# A nanobody against a Bacteroidota DUF1573 domain-containing protein

Target sequence: MKHFWLRSFTWPLLLFFAIHTDGALVRWTNGTEHDFGELRLGRTAVHRFVFENTTSEPIVLQTVRTECGCTVADWSEEPIRPQQKSEVVIEFHADQSGYFRKKIKVYFDRQRRAELLWISGTVQ

Starting nanobody, numbered sequentially along the chain: QVQLVETGGGLVQPGGSLRLSCAASGFTFSTAYMGWARQVPGKGLEWVSYILFSGTIYYQDSVKGRFTISRDNAKSTVYLQMNSLKPEDTAVYYCATRYYSGSSGEVRISWGQGTQVTVSS

All structures and binding outcomes here are computed predictions, not measurements.

## S104→K

Under S104→K, predicted binding is worse than for the reference, the best design so far (here the starting nanobody). In CDR3, S104 only grazes target T66 and E67, and lysine adds just a brush with target C68. Meanwhile, binder G105 loses its backbone hydrogen bond to target T66, and binder E106 its salt bridge to target R65. The longer side chain may unsettle the loop.

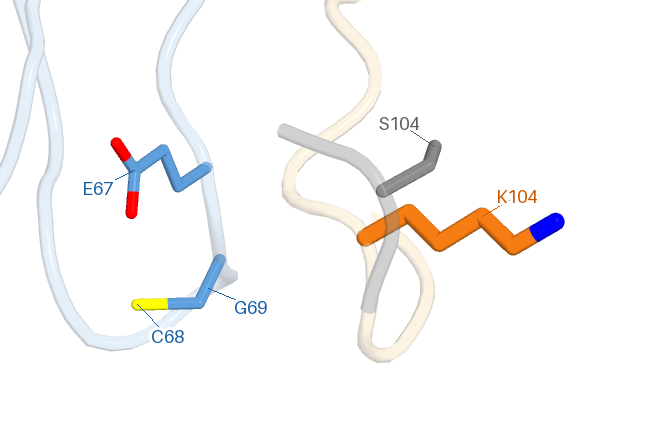
S104→K near target E67, C68 and G69, with the old side chain gray, the new one orange and target residues blue. Each close-up shows one of several predicted models, with close polar atoms joined by dashes; the text counts only contacts that most of the models share.

## R98→Q

Predicted binding with R98→Q worsens sharply. R98, in CDR3, forms a salt bridge with target E77, lies against target W75 and hydrogen-bonds to that tryptophan's backbone. The mutant has no reliable pose, plausibly because glutamine lacks arginine's charge and reach.

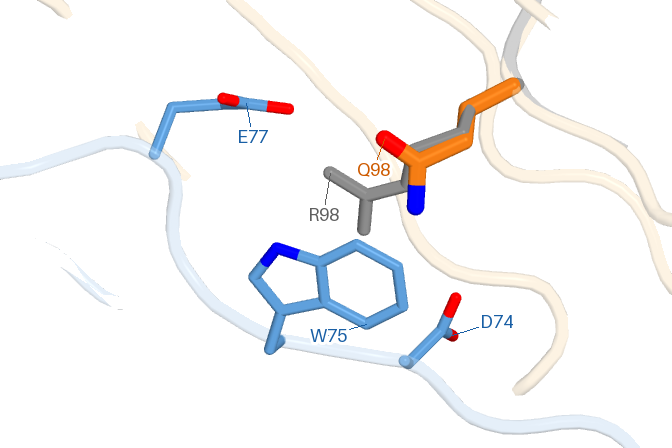
R98→Q laid onto the earlier pose, with target D74, W75 and E77.

## Y100→E

For Y100→E, computed binding goes far down. Y100, also in CDR3, rests against target T66, V72, A73 and W75 and hydrogen-bonds to the backbone of target V64. The mutant cannot be placed with confidence. A charged carboxylate is probably a poor replacement for a ring on this largely nonpolar patch.

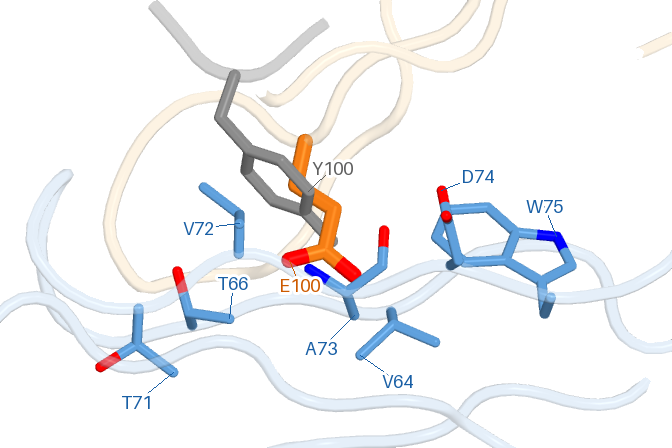
Y100→E laid onto the earlier pose, with target V64, T66, V72, A73 and W75.

## Y100→F

Binding after Y100→F is predicted to be much weaker, and no dependable pose emerges. Phenylalanine keeps the ring and removes only the hydroxyl that bonds to target V64. Aromatic packing alone therefore seems insufficient.

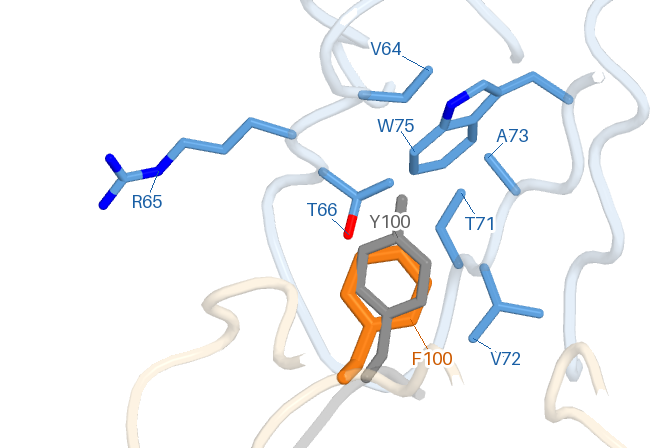
Y100→F laid onto the earlier pose, with target V64, T66, V72 and W75.

## L52→H

Compared with the reference, L52→H is predicted to bind far worse. L52, in CDR2, sits against target D74 and W75, whereas the mutant finds no convincing pose. Histidine's rigid, polar ring may be hard to accommodate so close to the target.

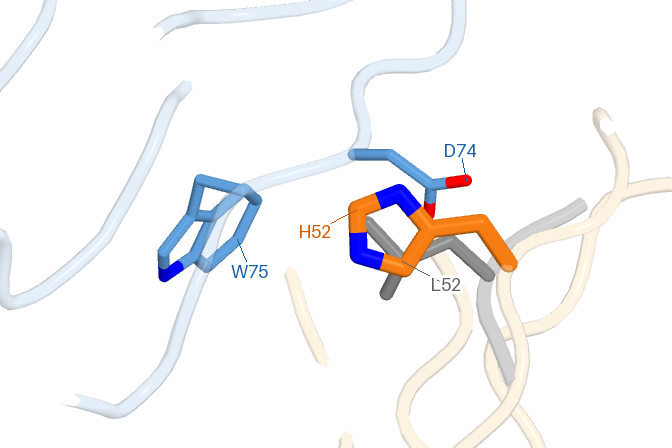
L52→H laid onto the earlier pose, with target D74 and W75.

## S103→T

Under S103→T, modelled binding is essentially unaffected. This CDR3 serine only skims target E67, C68 and G69, and threonine makes no persistent contact, so the side chain appears to contribute little. The reference keeps serine.

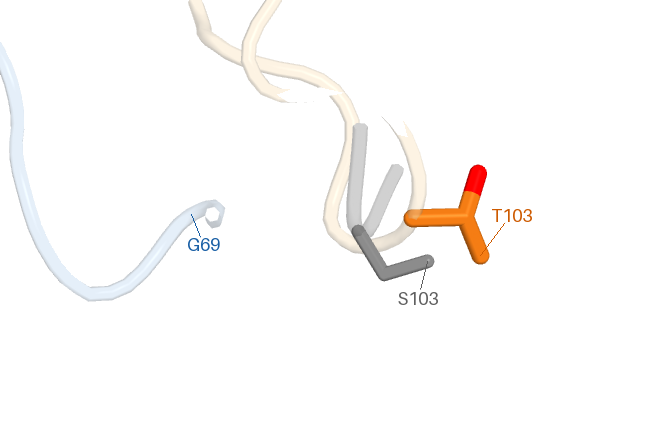
S103→T near target G69.

## R98→N

Predicted binding with R98→N worsens greatly, and the pose is uncertain. Asparagine is neutral and shorter even than glutamine. It cannot form the salt bridge to target E77 and probably falls short of target W75.

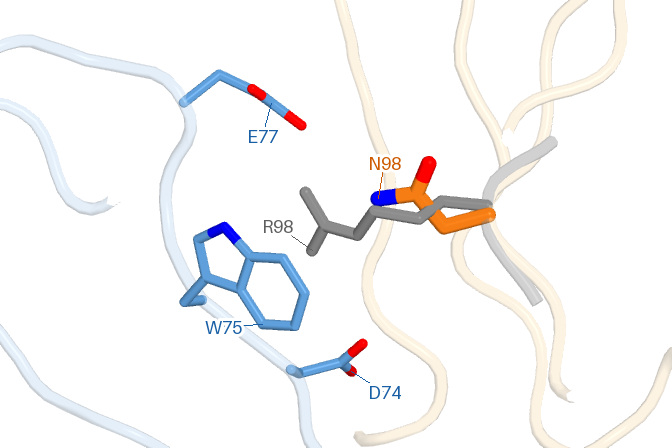
R98→N laid onto the earlier pose, with target D74, W75 and E77.

## G105→S

For G105→S, computed binding goes down. Serine presses against target T66, but the backbone-to-backbone hydrogen bond that glycine makes with that residue disappears. Having no side chain, glycine may allow CDR3 the close approach or backbone shape this bond requires.

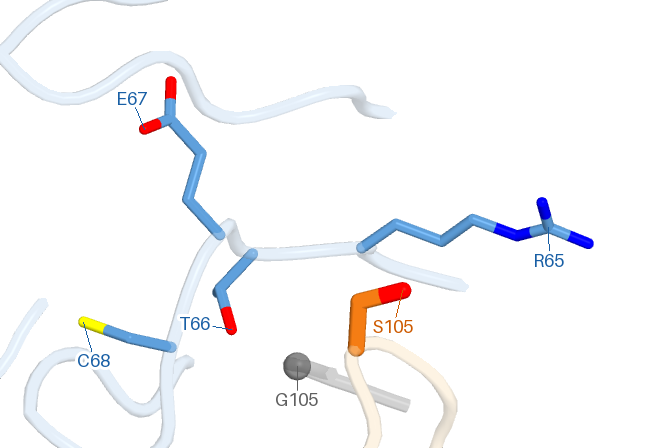
G105→S beside target R65, T66, E67 and C68.

## Y100→M

Binding after Y100→M is expected to be much weaker, with no trustworthy pose. Methionine is hydrophobic but supplies neither a flat ring nor a hydrogen-bond donor for target V64, suggesting that nonpolar bulk is not enough.

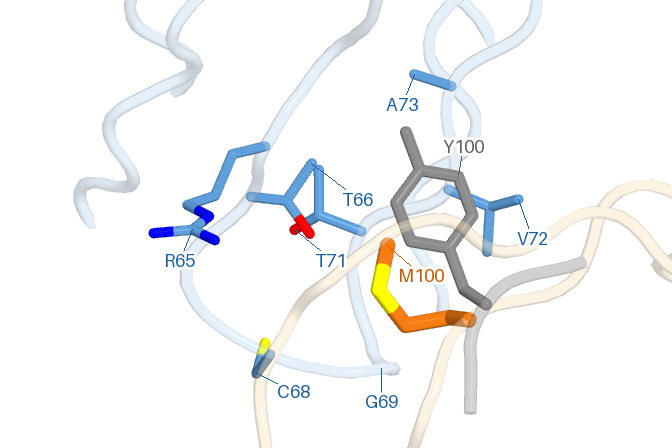
Y100→M with target T66, T71, V72 and A73.

## Y100→S

Against the reference, Y100→S is predicted to bind worse, again without a settled pose. Serine has a hydroxyl, but probably holds it too far from target V64 and leaves the ring's space empty. The contacts do not explain why the loss is milder than with the earlier substitutions here.

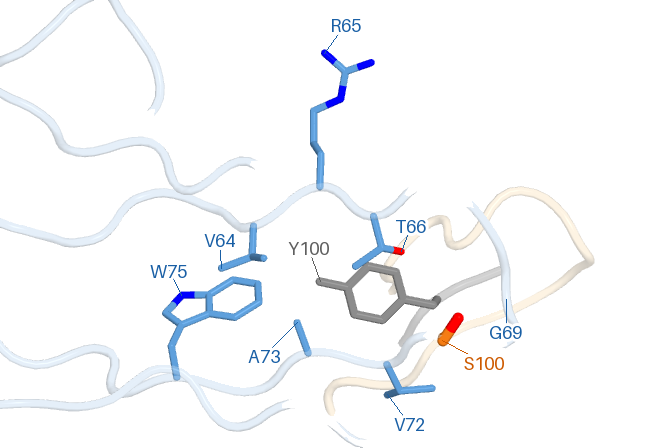
Y100→S with target V64, T66, V72, A73 and W75.

## T31→V

Under T31→V, predicted binding is about the same. Valine resembles threonine in shape, preserves this CDR1 position's contact with target V72 and also touches target E91. The hydroxyl seems dispensable, but the extra contact brings no clear gain, so threonine stays.

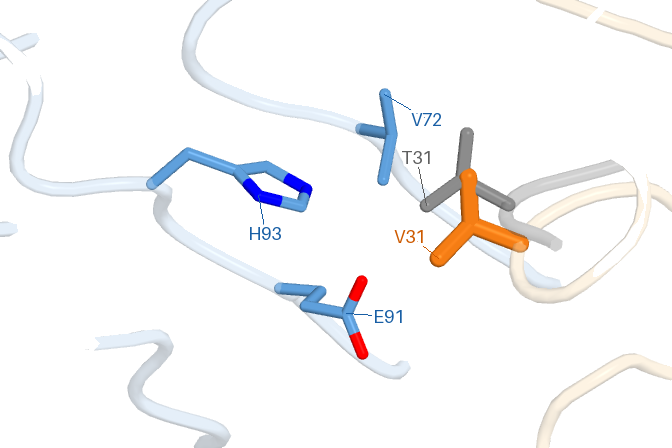
T31→V with target V72, E91 and H93.

## R98→D

Modelled binding with R98→D worsens severely, leaving no credible pose. Aspartate is short and reverses the charge facing target E77, so repulsion may replace the salt bridge. Since the neutral amides also fare badly, losing arginine is probably costly in itself.

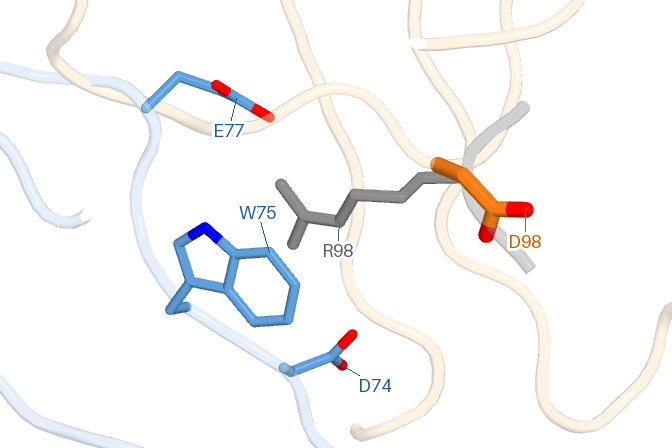
R98→D laid onto the earlier pose, with target D74, W75 and E77.

## G105→R

For G105→R, predicted binding goes down steeply, and the mutant cannot be positioned reliably. As with serine, a side chain may obstruct the backbone pairing with target T66. Arginine also brings much more bulk, and a positive charge near target R65.

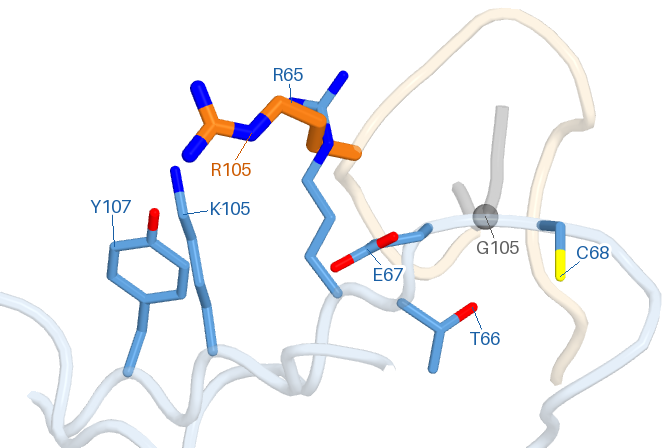
G105→R laid onto the earlier pose, with target R65, T66, E67 and C68.

## Y33→R

Binding after Y33→R is predicted to be stronger. In CDR1, tyrosine merely rests against target E77, whereas arginine forms a salt bridge with it. A complementary charge appears to suit this acidic site better than a ring does. This mutant becomes the reference.

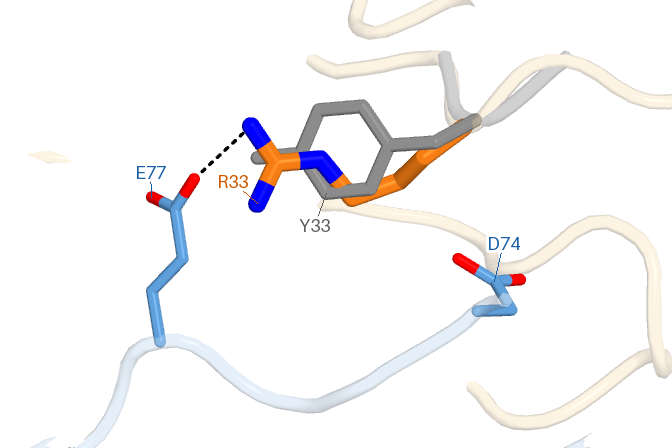
Y33→R with target D74 and E77.

## Y100→N

Relative to the new reference, Y100→N is computed to bind far worse and has no well-defined pose. Asparagine can donate a hydrogen bond, but is probably too short to reach target V64 or to cover the patch around target V72 and W75.

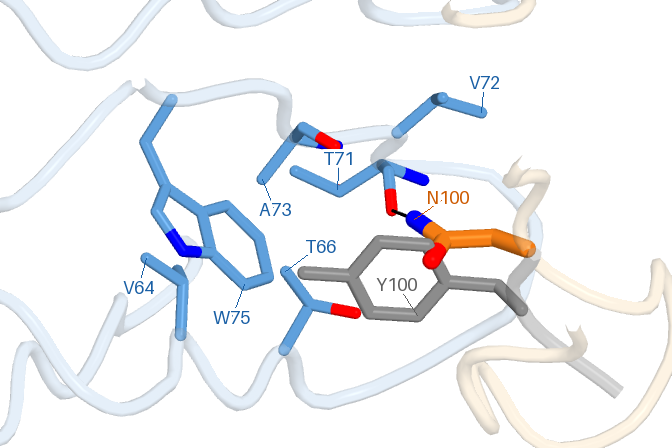
Y100→N with target V64, T66, V72, A73 and W75.

## F53→M

Under F53→M, predicted binding is worse, and the nanobody shifts. F53, in CDR2, lies across target V72, A73, D74 and E91, with a backbone hydrogen bond to D74. Methionine instead meets target T44, E91, F92 and H93, and its backbone bonds to E91.

Binder R33 trades its salt bridge to target E77 for one to D74. Binder L52 and S54 gain contacts with target E91, while binder T31 leaves target V72 and S54 leaves target V89. The flat ring seems to hold the nanobody in register in a way that flexible methionine does not.

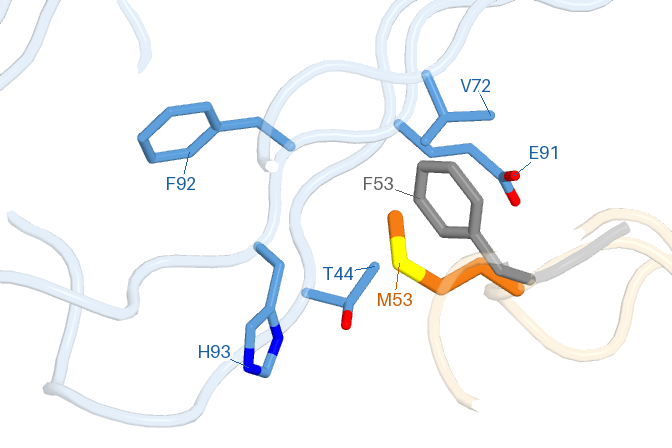
F53→M with the old binder laid onto the new pose, showing target T44, V72, E91, F92 and H93.

## Y100→G

Predicted binding with Y100→G worsens markedly, and no firm pose is found. Glycine removes both the ring and the hydroxyl that reaches target V64, and may also loosen CDR3.

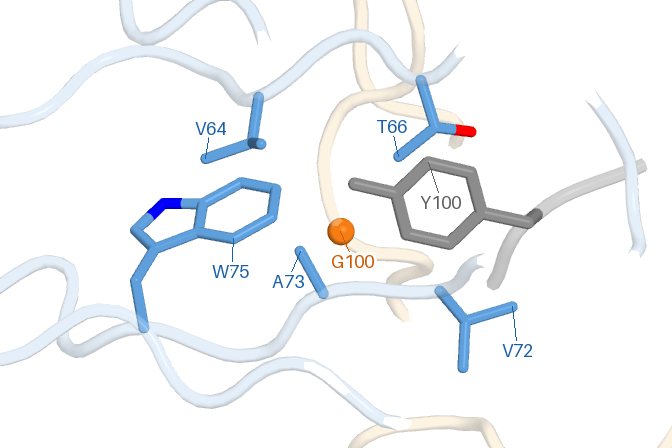
Y100→G laid onto the earlier pose, with target V64, T66, V72, A73 and W75.

## L52→G

For L52→G, computed binding goes up. In the current reference, leucine leans on target D74. Glycine scarcely touches it, but neighboring binder S54 now settles against that aspartate. The gain comes despite the loss of the salt bridge between binder E106 and target R65. Taken with the histidine mutant, this suggests that space is tight at position 52 and that removing the side chain helps CDR2 seat itself. The substitution is carried forward.

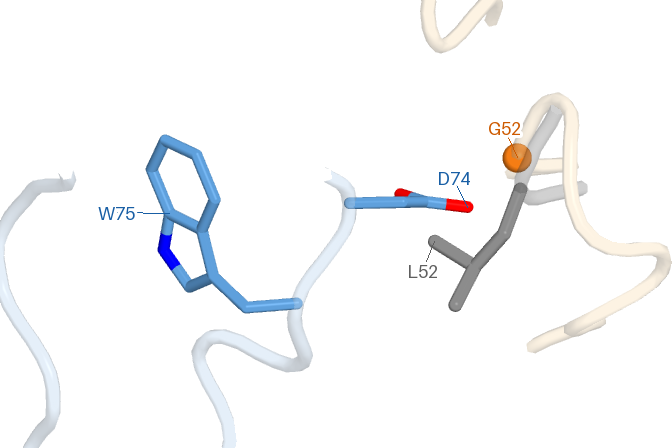
L52→G with target D74 and W75.

## The final design

The best design overall is Y33→R + L52→G, predicted to bind far better than the starting nanobody, with a confidently modelled interface.

Final sequence: QVQLVETGGGLVQPGGSLRLSCAASGFTFSTARMGWARQVPGKGLEWVSYIGFSGTIYYQDSVKGRFTISRDNAKSTVYLQMNSLKPEDTAVYYCATRYYSGSSGEVRISWGQGTQVTVSS

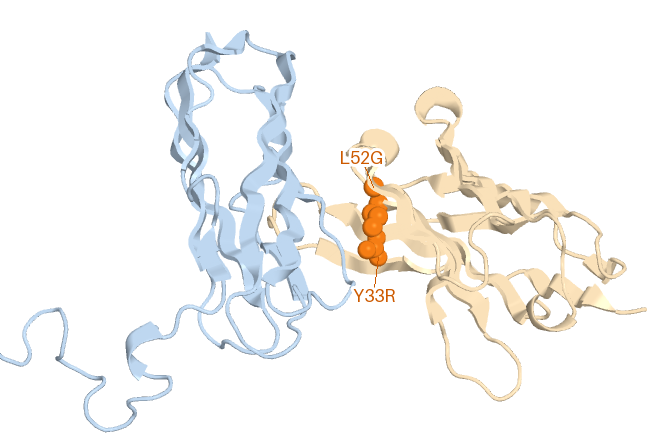
The whole final complex, with the target pale blue, the binder pale orange and side chains that differ from the start as orange spheres.

## What this target wants from a binder

The predictions favor positive charge facing the acidic target residues D74 and E77. In the final model, binder R33 pairs with E77, while binder R98 pairs with both and also engages target W75. Shorter neutral or acidic side chains at position 98 are strongly disfavored.

They also favor two aromatic anchors around target V72 and A73. Binder Y100 seems to need both its ring and its hydroxyl, which reaches the backbone of target V64, and no tested replacement matches it. Binder F53 appears to set the register, and its backbone joins binder S54 in hydrogen-bonding to target D74.

Glycine is preferred at binder position 52, beside target D74, and at 105, whose backbone pairs with target T66. Avoid histidine at 52, serine or arginine at 105, and lysine at 104. Conservative substitutions at binder positions 31 and 103 make little predicted difference. Binder Y58, G102, E106 and V107 contact target E78, G69, R65 and W75, respectively, but their side-chain preferences remain untested.